Researcher: The binder covers a surface made of a target loop, with exposed methionine, proline and tryptophan, plus a second tryptophan and several glutamates in and around it. The target is a DUF1858 domain-containing protein from the FCB group, and the binder is a 78-residue minibinder.

Target sequence: MITKDMWIEEILDKYSDAQKFLSEHGIVCVMCGEPVWGSLQEQMEEKGFSKDEQDNLVKELNEYLISHKITRKNTKRY

Starting binder sequence: SHRYAGRLMYLRMVFEMIKIKVRRRNPKYPDEFRYLLRKIDRLIRDLRAEAGSVTARILARRAIRLRREVERALRALQ

The predicted pose of the binder on its target:
């Protein structure tokens, strides 16, 4: 489960599917071939997210990862 | 290896950002310098795995220079 104080690199290491979701919501995860430096919270603040927007993004991100994990597992088994 | 040139450029940018934190006396910056050293060492390892490339050897020398700069900055804080 992702929290907003986790570093971007940590998130990508544990939940590779997170990059697509975050990119679609305006959070850049990789720059110049490196994971972006610092925490998810720092990136959301840099992009101007309010506290409520940050909490909502983290909630939706965790829901997305649960849904995609189930779907991806089923696809790979076939 | 042009992808590694981007990684080196970004890690130098990170060094400059951490130095700004040092001027502002942020208590987390020594740990960030140590983490940056690990990232630079990983880049050097990847570059040496492509040792047949002239570009990789040039970038490795530049990465080693950056590593020395970061290590010197970290020692100056202690």
């Amino acid at each position: 489960m992702i929290t907003k104080d986790m570093w971007i690199e940590e998130i990508l290491d544990k939940y590779s599917d997170a990059q697509k979701f975050l990119s679609e919501h305006g959070i850049v995860c990789v720059m110049c071939g490196e994971p972006v430096w610092g925490s998810l919270q720092e990136q959301m603040e840099e992009k101007g997210f309010s506290k409520d927007e940050q909490d909502n993004l983290v909630k939706e991100l965790n829901e997305y990862l649960i849904s995609h994990k189930i779907t991806r597992k089923n696809t790979k088994r076939y | 290896s042009h992808r590694y040139a981007g990684r080196l450029m970004y890690l130098r940018m990170v060094f400059e950002m951490i130095k700004i934190k040092v001027r502002r006396r942020n208590p987390k910056y020594p740990d960030e310098f140590r983490y940056l050293l690990r990232k630079i060492d990983r880049l050097i390892r990847d570059l040496r795995a492509e040792a047949g490339s002239v570009t990789a050897r040039i970038l490795a020398r530049r990465a080693i220079r950056l590593r020395r700069e970061v290590e010197r900055a970290l020692r100056a804080l202690q």

How do they meet?

Modeller: Binder helix 1 lies along the target loop from M31 to W37. Helix 2 also meets target W37 and reaches W7, E9 and E34. All the structures, and every gain, loss or tie, are computed rather than measured. Each trial is made from and compared with the reference, meaning the best design so far, which is initially the starting binder.

Researcher: What does L36A do in binder helix 2?

Modeller: It is predicted to bind worse. Binder L36 rests against target W37, and alanine probably leaves too little hydrocarbon to support that ring. The variant has no reliable docked position, so its contacts are unknown. Leucine stays.

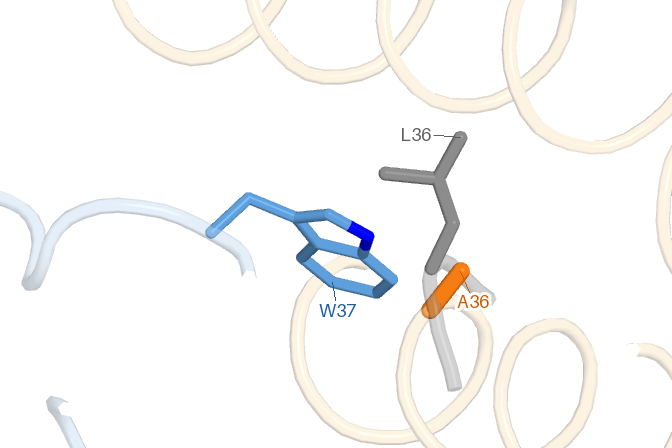
L36A is shown beside target W37, with the old side chain gray, the new one orange and target residues blue. In every panel, a dashed line is a polar contact in that particular model; the text follows the consensus of the predictions, so the two can differ.

Researcher: What about R7E+Y10R in helix 1?

Modeller: Predicted affinity is lower. Binder R7 lies against target G33 and E34, forming a salt bridge with the latter. Binder Y10 covers target M31, C32 and E34 and hydrogen-bonds to the W37 backbone. The variant cannot be placed with confidence. Charge repulsion and loss of the ring are both plausible causes, which this pair cannot separate.

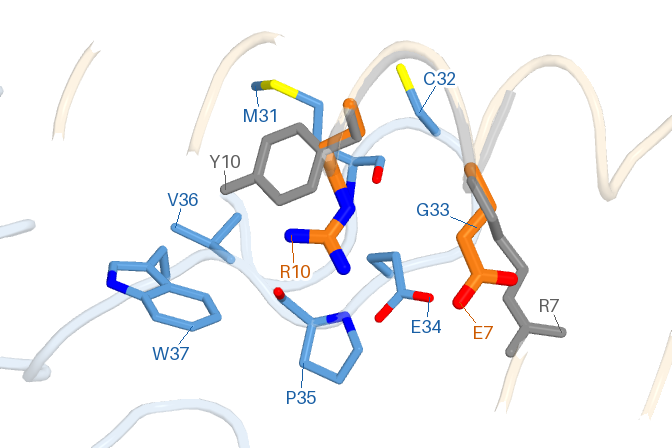
R7E+Y10R is laid onto the reference pose beside target M31 through W37.

Researcher: Back in helix 2, how does L36R fare?

Modeller: It is predicted to bind worse. Arginine puts a charge where leucine offers target W37 a compact, nonpolar surface. That may be a poor match, although the new arrangement is too uncertain to show it.

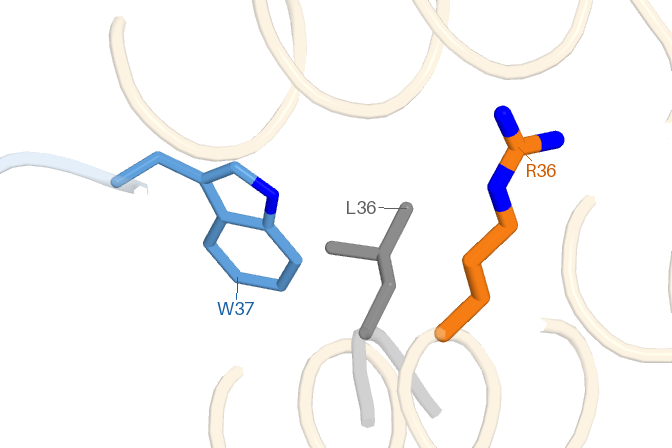
L36R is laid onto the reference pose next to target W37.

Researcher: And E32K, a turn earlier on that helix?

Modeller: Predicted affinity falls. Binder E32 hydrogen-bonds to target W37. A carboxylate can accept a bond from the tryptophan ring's NH, whereas lysine's charged amine cannot. That is a likely explanation, but there is no trustworthy complex to check it against.

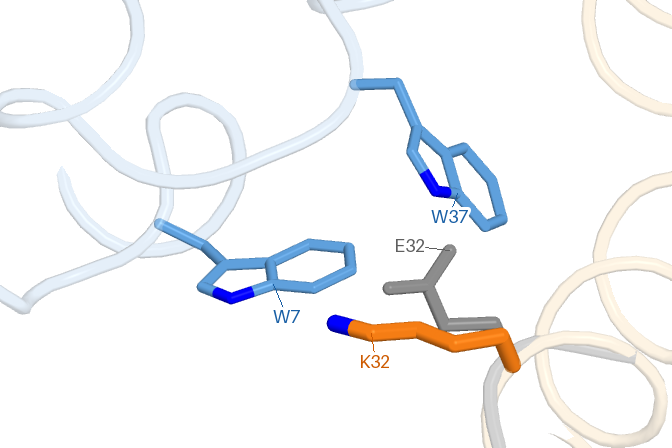
E32K is overlaid on the reference pose near target W7 and W37.

Researcher: What happens with L36K?

Modeller: This is also predicted to bind worse, with no dependable placement. Alanine, arginine and lysine all fall short of leucine, which suggests that target W37 needs a neighbor here that is both sizeable and nonpolar.

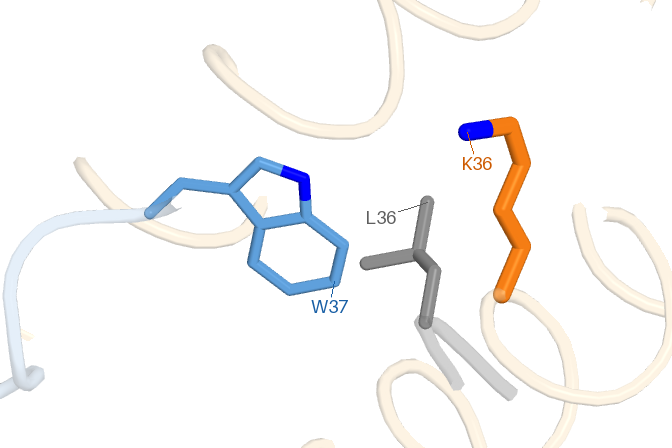
L36K is overlaid on the reference pose beside target W37.

Researcher: How about R3Y+E32D, spanning helices 1 and 2?

Modeller: Predicted affinity is lower, so the start remains the reference. Binder R3 only grazes target C32, while binder E32 bonds to target W37. Aspartate keeps the charge but may be too short for that bond. With an uncertain pose and simultaneous swaps, neither can be blamed alone.

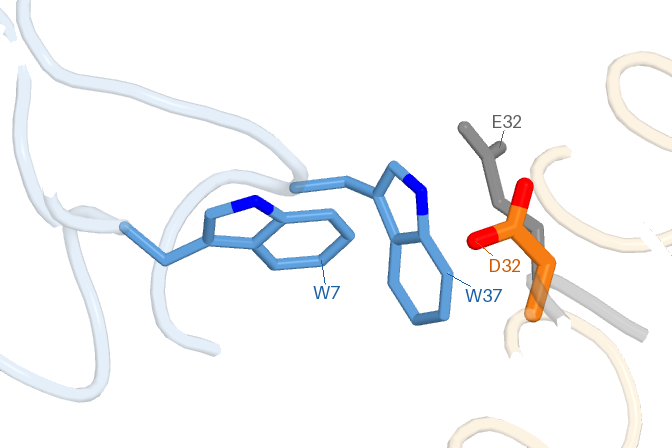
The E32D swap is shown with target W7 and W37.

Researcher: What comes of Y35R+K39R in helix 2?

Modeller: It is predicted to bind far better and becomes the reference. Like the tyrosine before it, binder R35 lies against target W7 and W37, but it exchanges a hydrogen bond to E9 for a salt bridge with E10. Binder R39 keeps lysine's salt bridges to target E9 and E34, adds packing against E9, P35 and W37, and hydrogen-bonds to the P35 backbone. Arginine's flat, charged end seems suited to a surface mixing acids and rings, though this trial cannot divide the credit.

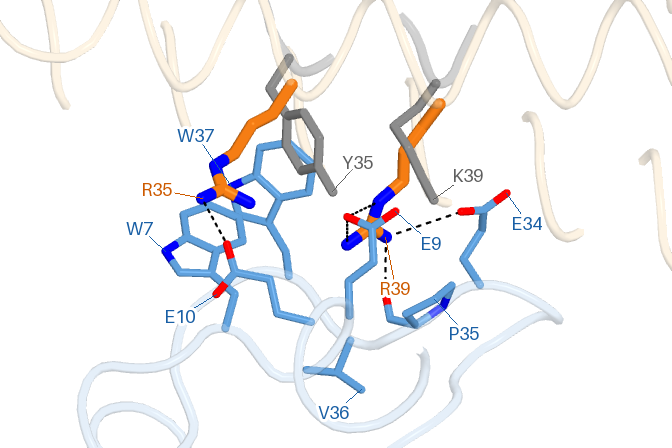
Y35R+K39R is shown among target W7, E9, E10 and E34 through W37.

Researcher: What does Y10M do in helix 1?

Modeller: It is predicted to bind worse. Methionine still touches target M31 and E34, but loses tyrosine's contact with C32 and its hydrogen bond to the W37 backbone. Binder R39 also stops packing against target E9. Nonpolar bulk apparently cannot replace a ring tipped with a hydroxyl, and Y10 stays.

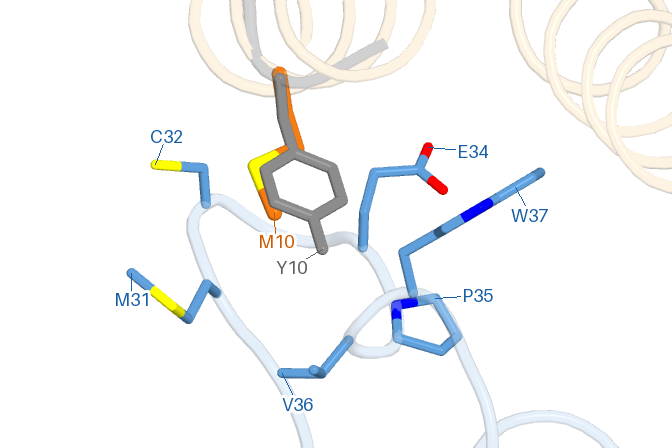
Y10M is shown with target M31, C32 and E34 through W37.

Researcher: And R3Y by itself?

Modeller: Predicted affinity is much higher, and the swap joins the reference. Where arginine brushes target C32, binder Y3 settles against G33, although binder Y10 loses its C32 contact. Glycine leaves the backbone exposed, which may give a flat ring a good seat. This casts suspicion on E32D in the earlier pair, though the background differs.

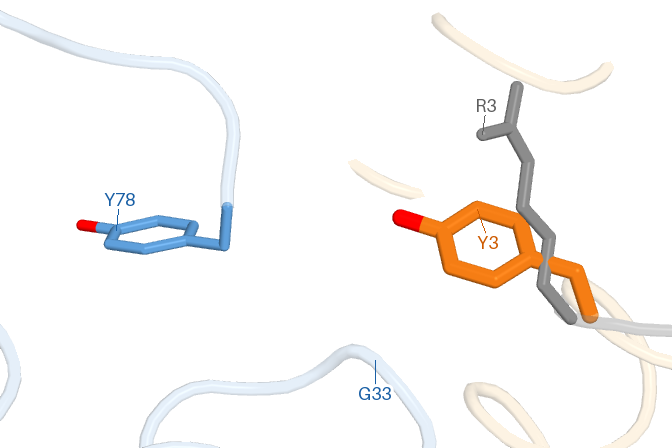
R3Y is shown near target G33 and Y78.

Researcher: What if R39K restores the lysine in helix 2?

Modeller: The variant is predicted to bind far worse. Lysine retains the salt bridges to target E9 and E34, but gives up the packing and the P35 backbone bond. The reference's packing of binder L11 against target E34, and of binder E32 against target W37, also disappears. A new salt bridge from binder R35 to target E9 does not compensate. R39 stays, apparently supplying much more than charge.

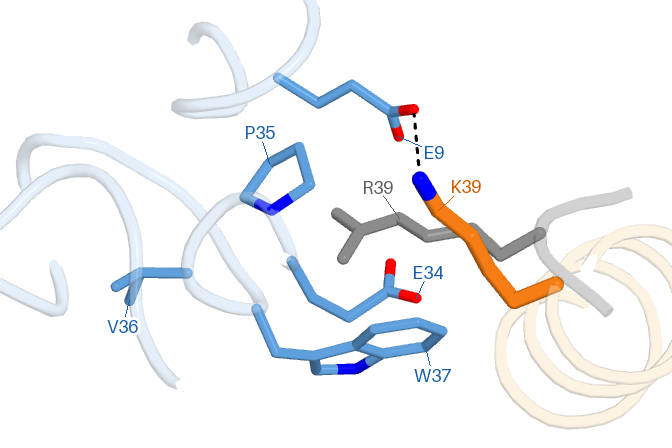
R39K is shown with target E9 and E34 through W37.

Researcher: Further along helix 2, what about D46N?

Modeller: Predicted affinity is about the same, and the reference stands. Neither residue holds a steady contact with the target. Binder R39 loses its packing against target E9, so that particular contact may matter little.

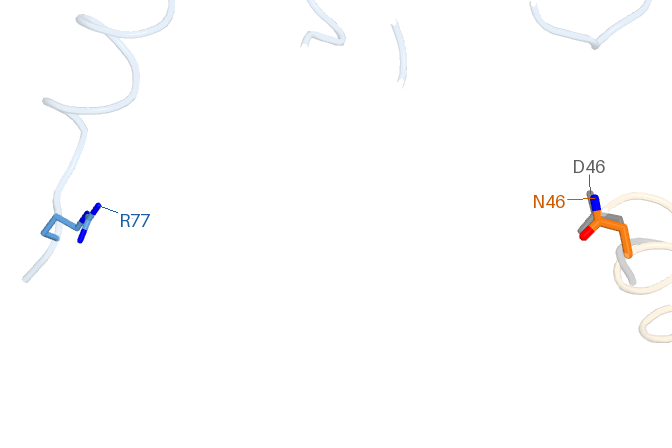
D46N is shown with target R77.

Researcher: How does Y3F+R7W do in helix 1?

Modeller: It is predicted to bind far worse. In the reference, binder Y3 and R7 both lie against target G33, and R7 also has its E34 salt bridge and a backbone-to-backbone hydrogen bond with C32. Tryptophan is bulky and cannot form the bridge, while phenylalanine lacks tyrosine's hydroxyl. No reliable pose emerges, and either swap could contribute.

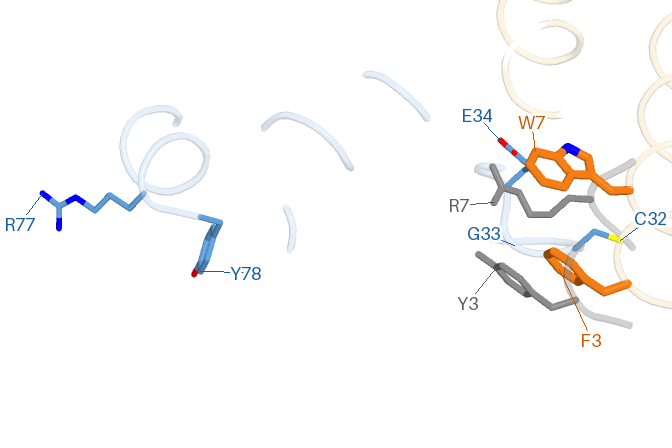
Y3F+R7W is shown near target C32, G33, E34, R77 and Y78.

Researcher: What is the effect of Y3N?

Modeller: Predicted affinity is lower. Asparagine gives up the packing against target G33 and only skims C32, much as the original arginine does. Both comparisons suggest that tyrosine's broad ring is useful here.

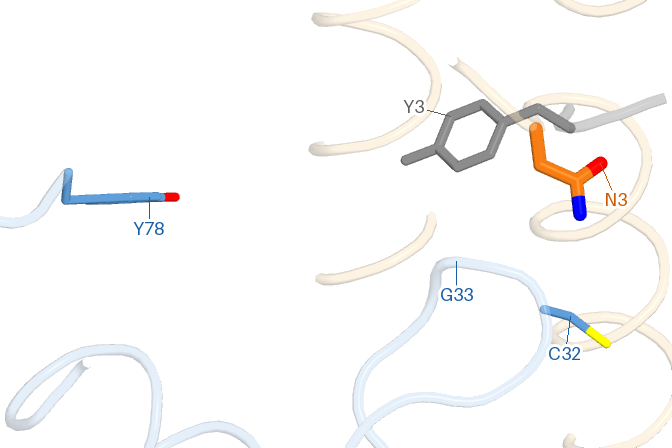
Y3N is shown with target C32, G33 and Y78.

Researcher: And R7E alone?

Modeller: It is predicted to bind much worse. The swap replaces a positive partner of target E34 with another negative charge. Repulsion is a reasonable inference, though the variant's position on the target is unresolved. R7 is retained.

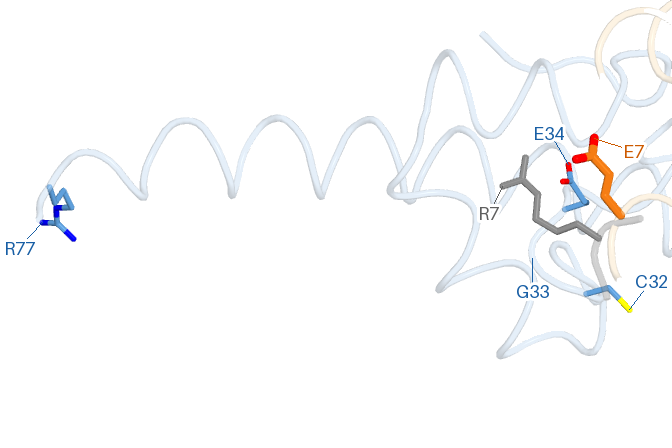
R7E is shown beside target C32, G33, E34 and R77.

Researcher: What does Y29A do in helix 2?

Modeller: It is predicted to bind better and is carried forward as the reference. Neither tyrosine nor alanine touches the target consistently, so the contacts do not explain the gain.

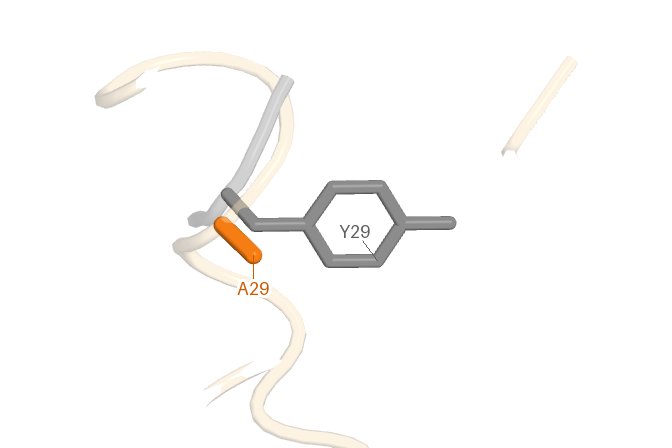
Y29A is shown with no target residue close enough to draw.

Researcher: How about T55V in helix 3?

Modeller: Predicted affinity is essentially unchanged. Valine replaces threonine's hydroxyl with a methyl group at a position where neither has a lasting target contact. The reference keeps T55.

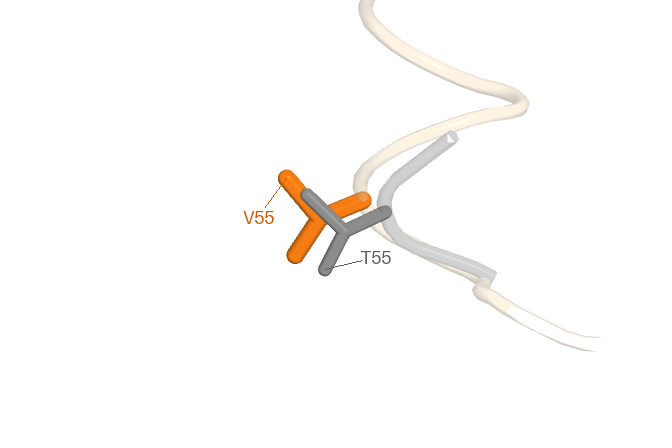
T55V is shown with no target residue within drawing range.

Researcher: What happens with R7N+Y10M in helix 1?

Modeller: Predicted affinity is far lower. Binder N7 only grazes target C32 and E34, without arginine's salt bridge. Binder M10 touches target M31 and C32 but lacks the W37 backbone bond. Target E34 also loses its contact with binder L11 and its bridge to binder R39, which stops packing against target P35. New contacts, binder Y3 against target C32 and a salt bridge from binder K21 to target E42, do not make up for this. Together the swaps seem to loosen the hold on the loop.

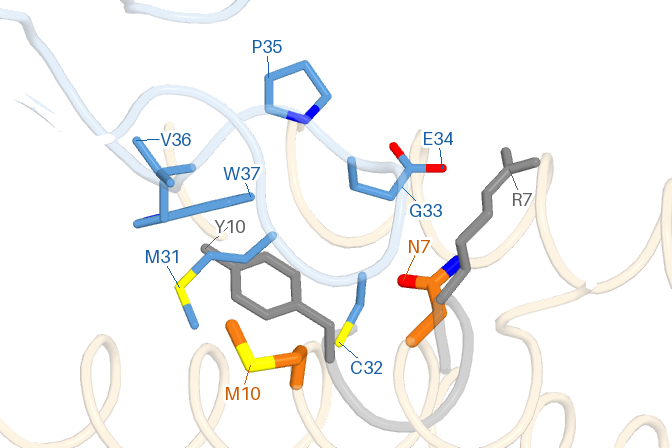
R7N+Y10M is shown along target M31 through W37.

Researcher: And I18F, further along helix 1?

Modeller: It is predicted to bind far worse. Phenylalanine meets target W37 as isoleucine does, but binder E32 no longer packs against that tryptophan. The larger ring may crowd the site, though the contacts alone hardly account for so large a drop.

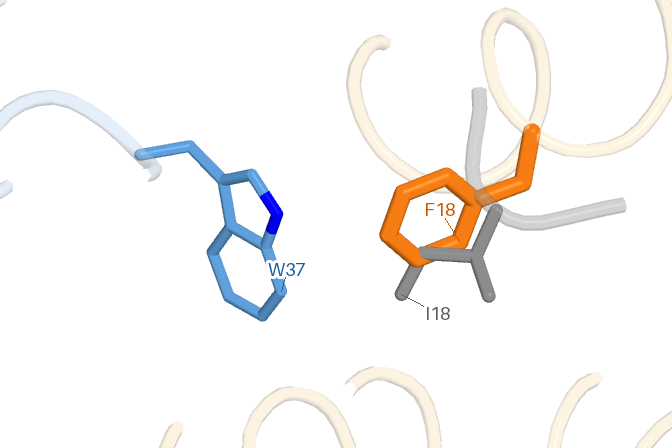
I18F is shown next to target W37.

Researcher: What about R38K in helix 2?

Modeller: It is predicted to bind about equally well, so R38 stays. The charge is preserved, and neither side chain engages the target steadily. That probably explains why the same swap matters so much more at neighboring position 39.

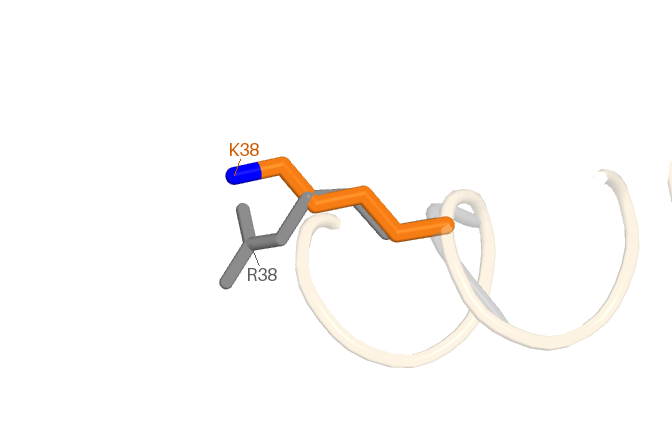
R38K is shown without target residues, as none is close enough.

Researcher: Which design comes out best overall?

Modeller: The one carrying R3Y+Y29A+Y35R+K39R. It is predicted to bind far better than the start, and its interface is modelled with confidence.

Its sequence is: SHYYAGRLMYLRMVFEMIKIKVRRRNPKAPDEFRRLLRRIDRLIRDLRAEAGSVTARILARRAIRLRREVERALRALQ

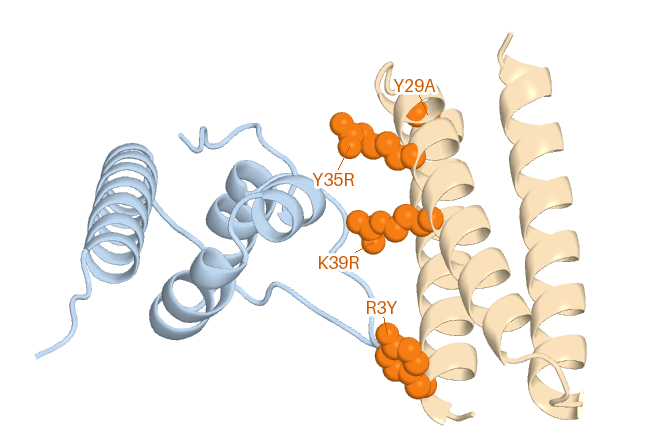
The whole final complex is shown with the target pale blue, the binder pale orange and side chains that differ from the start as orange spheres.

Researcher: What does this target want from a binder?

Modeller: The predictions favor surrounding target W37 with aliphatic side chains, binder V14, I18 and L36, alongside a glutamate at 32 to accept a hydrogen bond. They favor arginines facing the acids: binder R7 with target E34, R35 with E10, and R39 with E9 and E34. R39 also packs against the loop and bonds to its backbone. R35 is never tested alone, and binder R42, which pairs with target E9, is never varied. Along the loop they favor tyrosines, binder Y3 over target G33 and binder Y10 reaching the target W37 backbone. Away from the interface, alanine is preferred at binder position 29 for unclear reasons, while the swaps at 38, 46 and 55 make little difference.

On the binder, the predictions argue against reversing the charge at 7 or 32, lysine at 39, alanine or a positive charge at 36, phenylalanine at 18, and giving up the tyrosine ring at 3 or 10.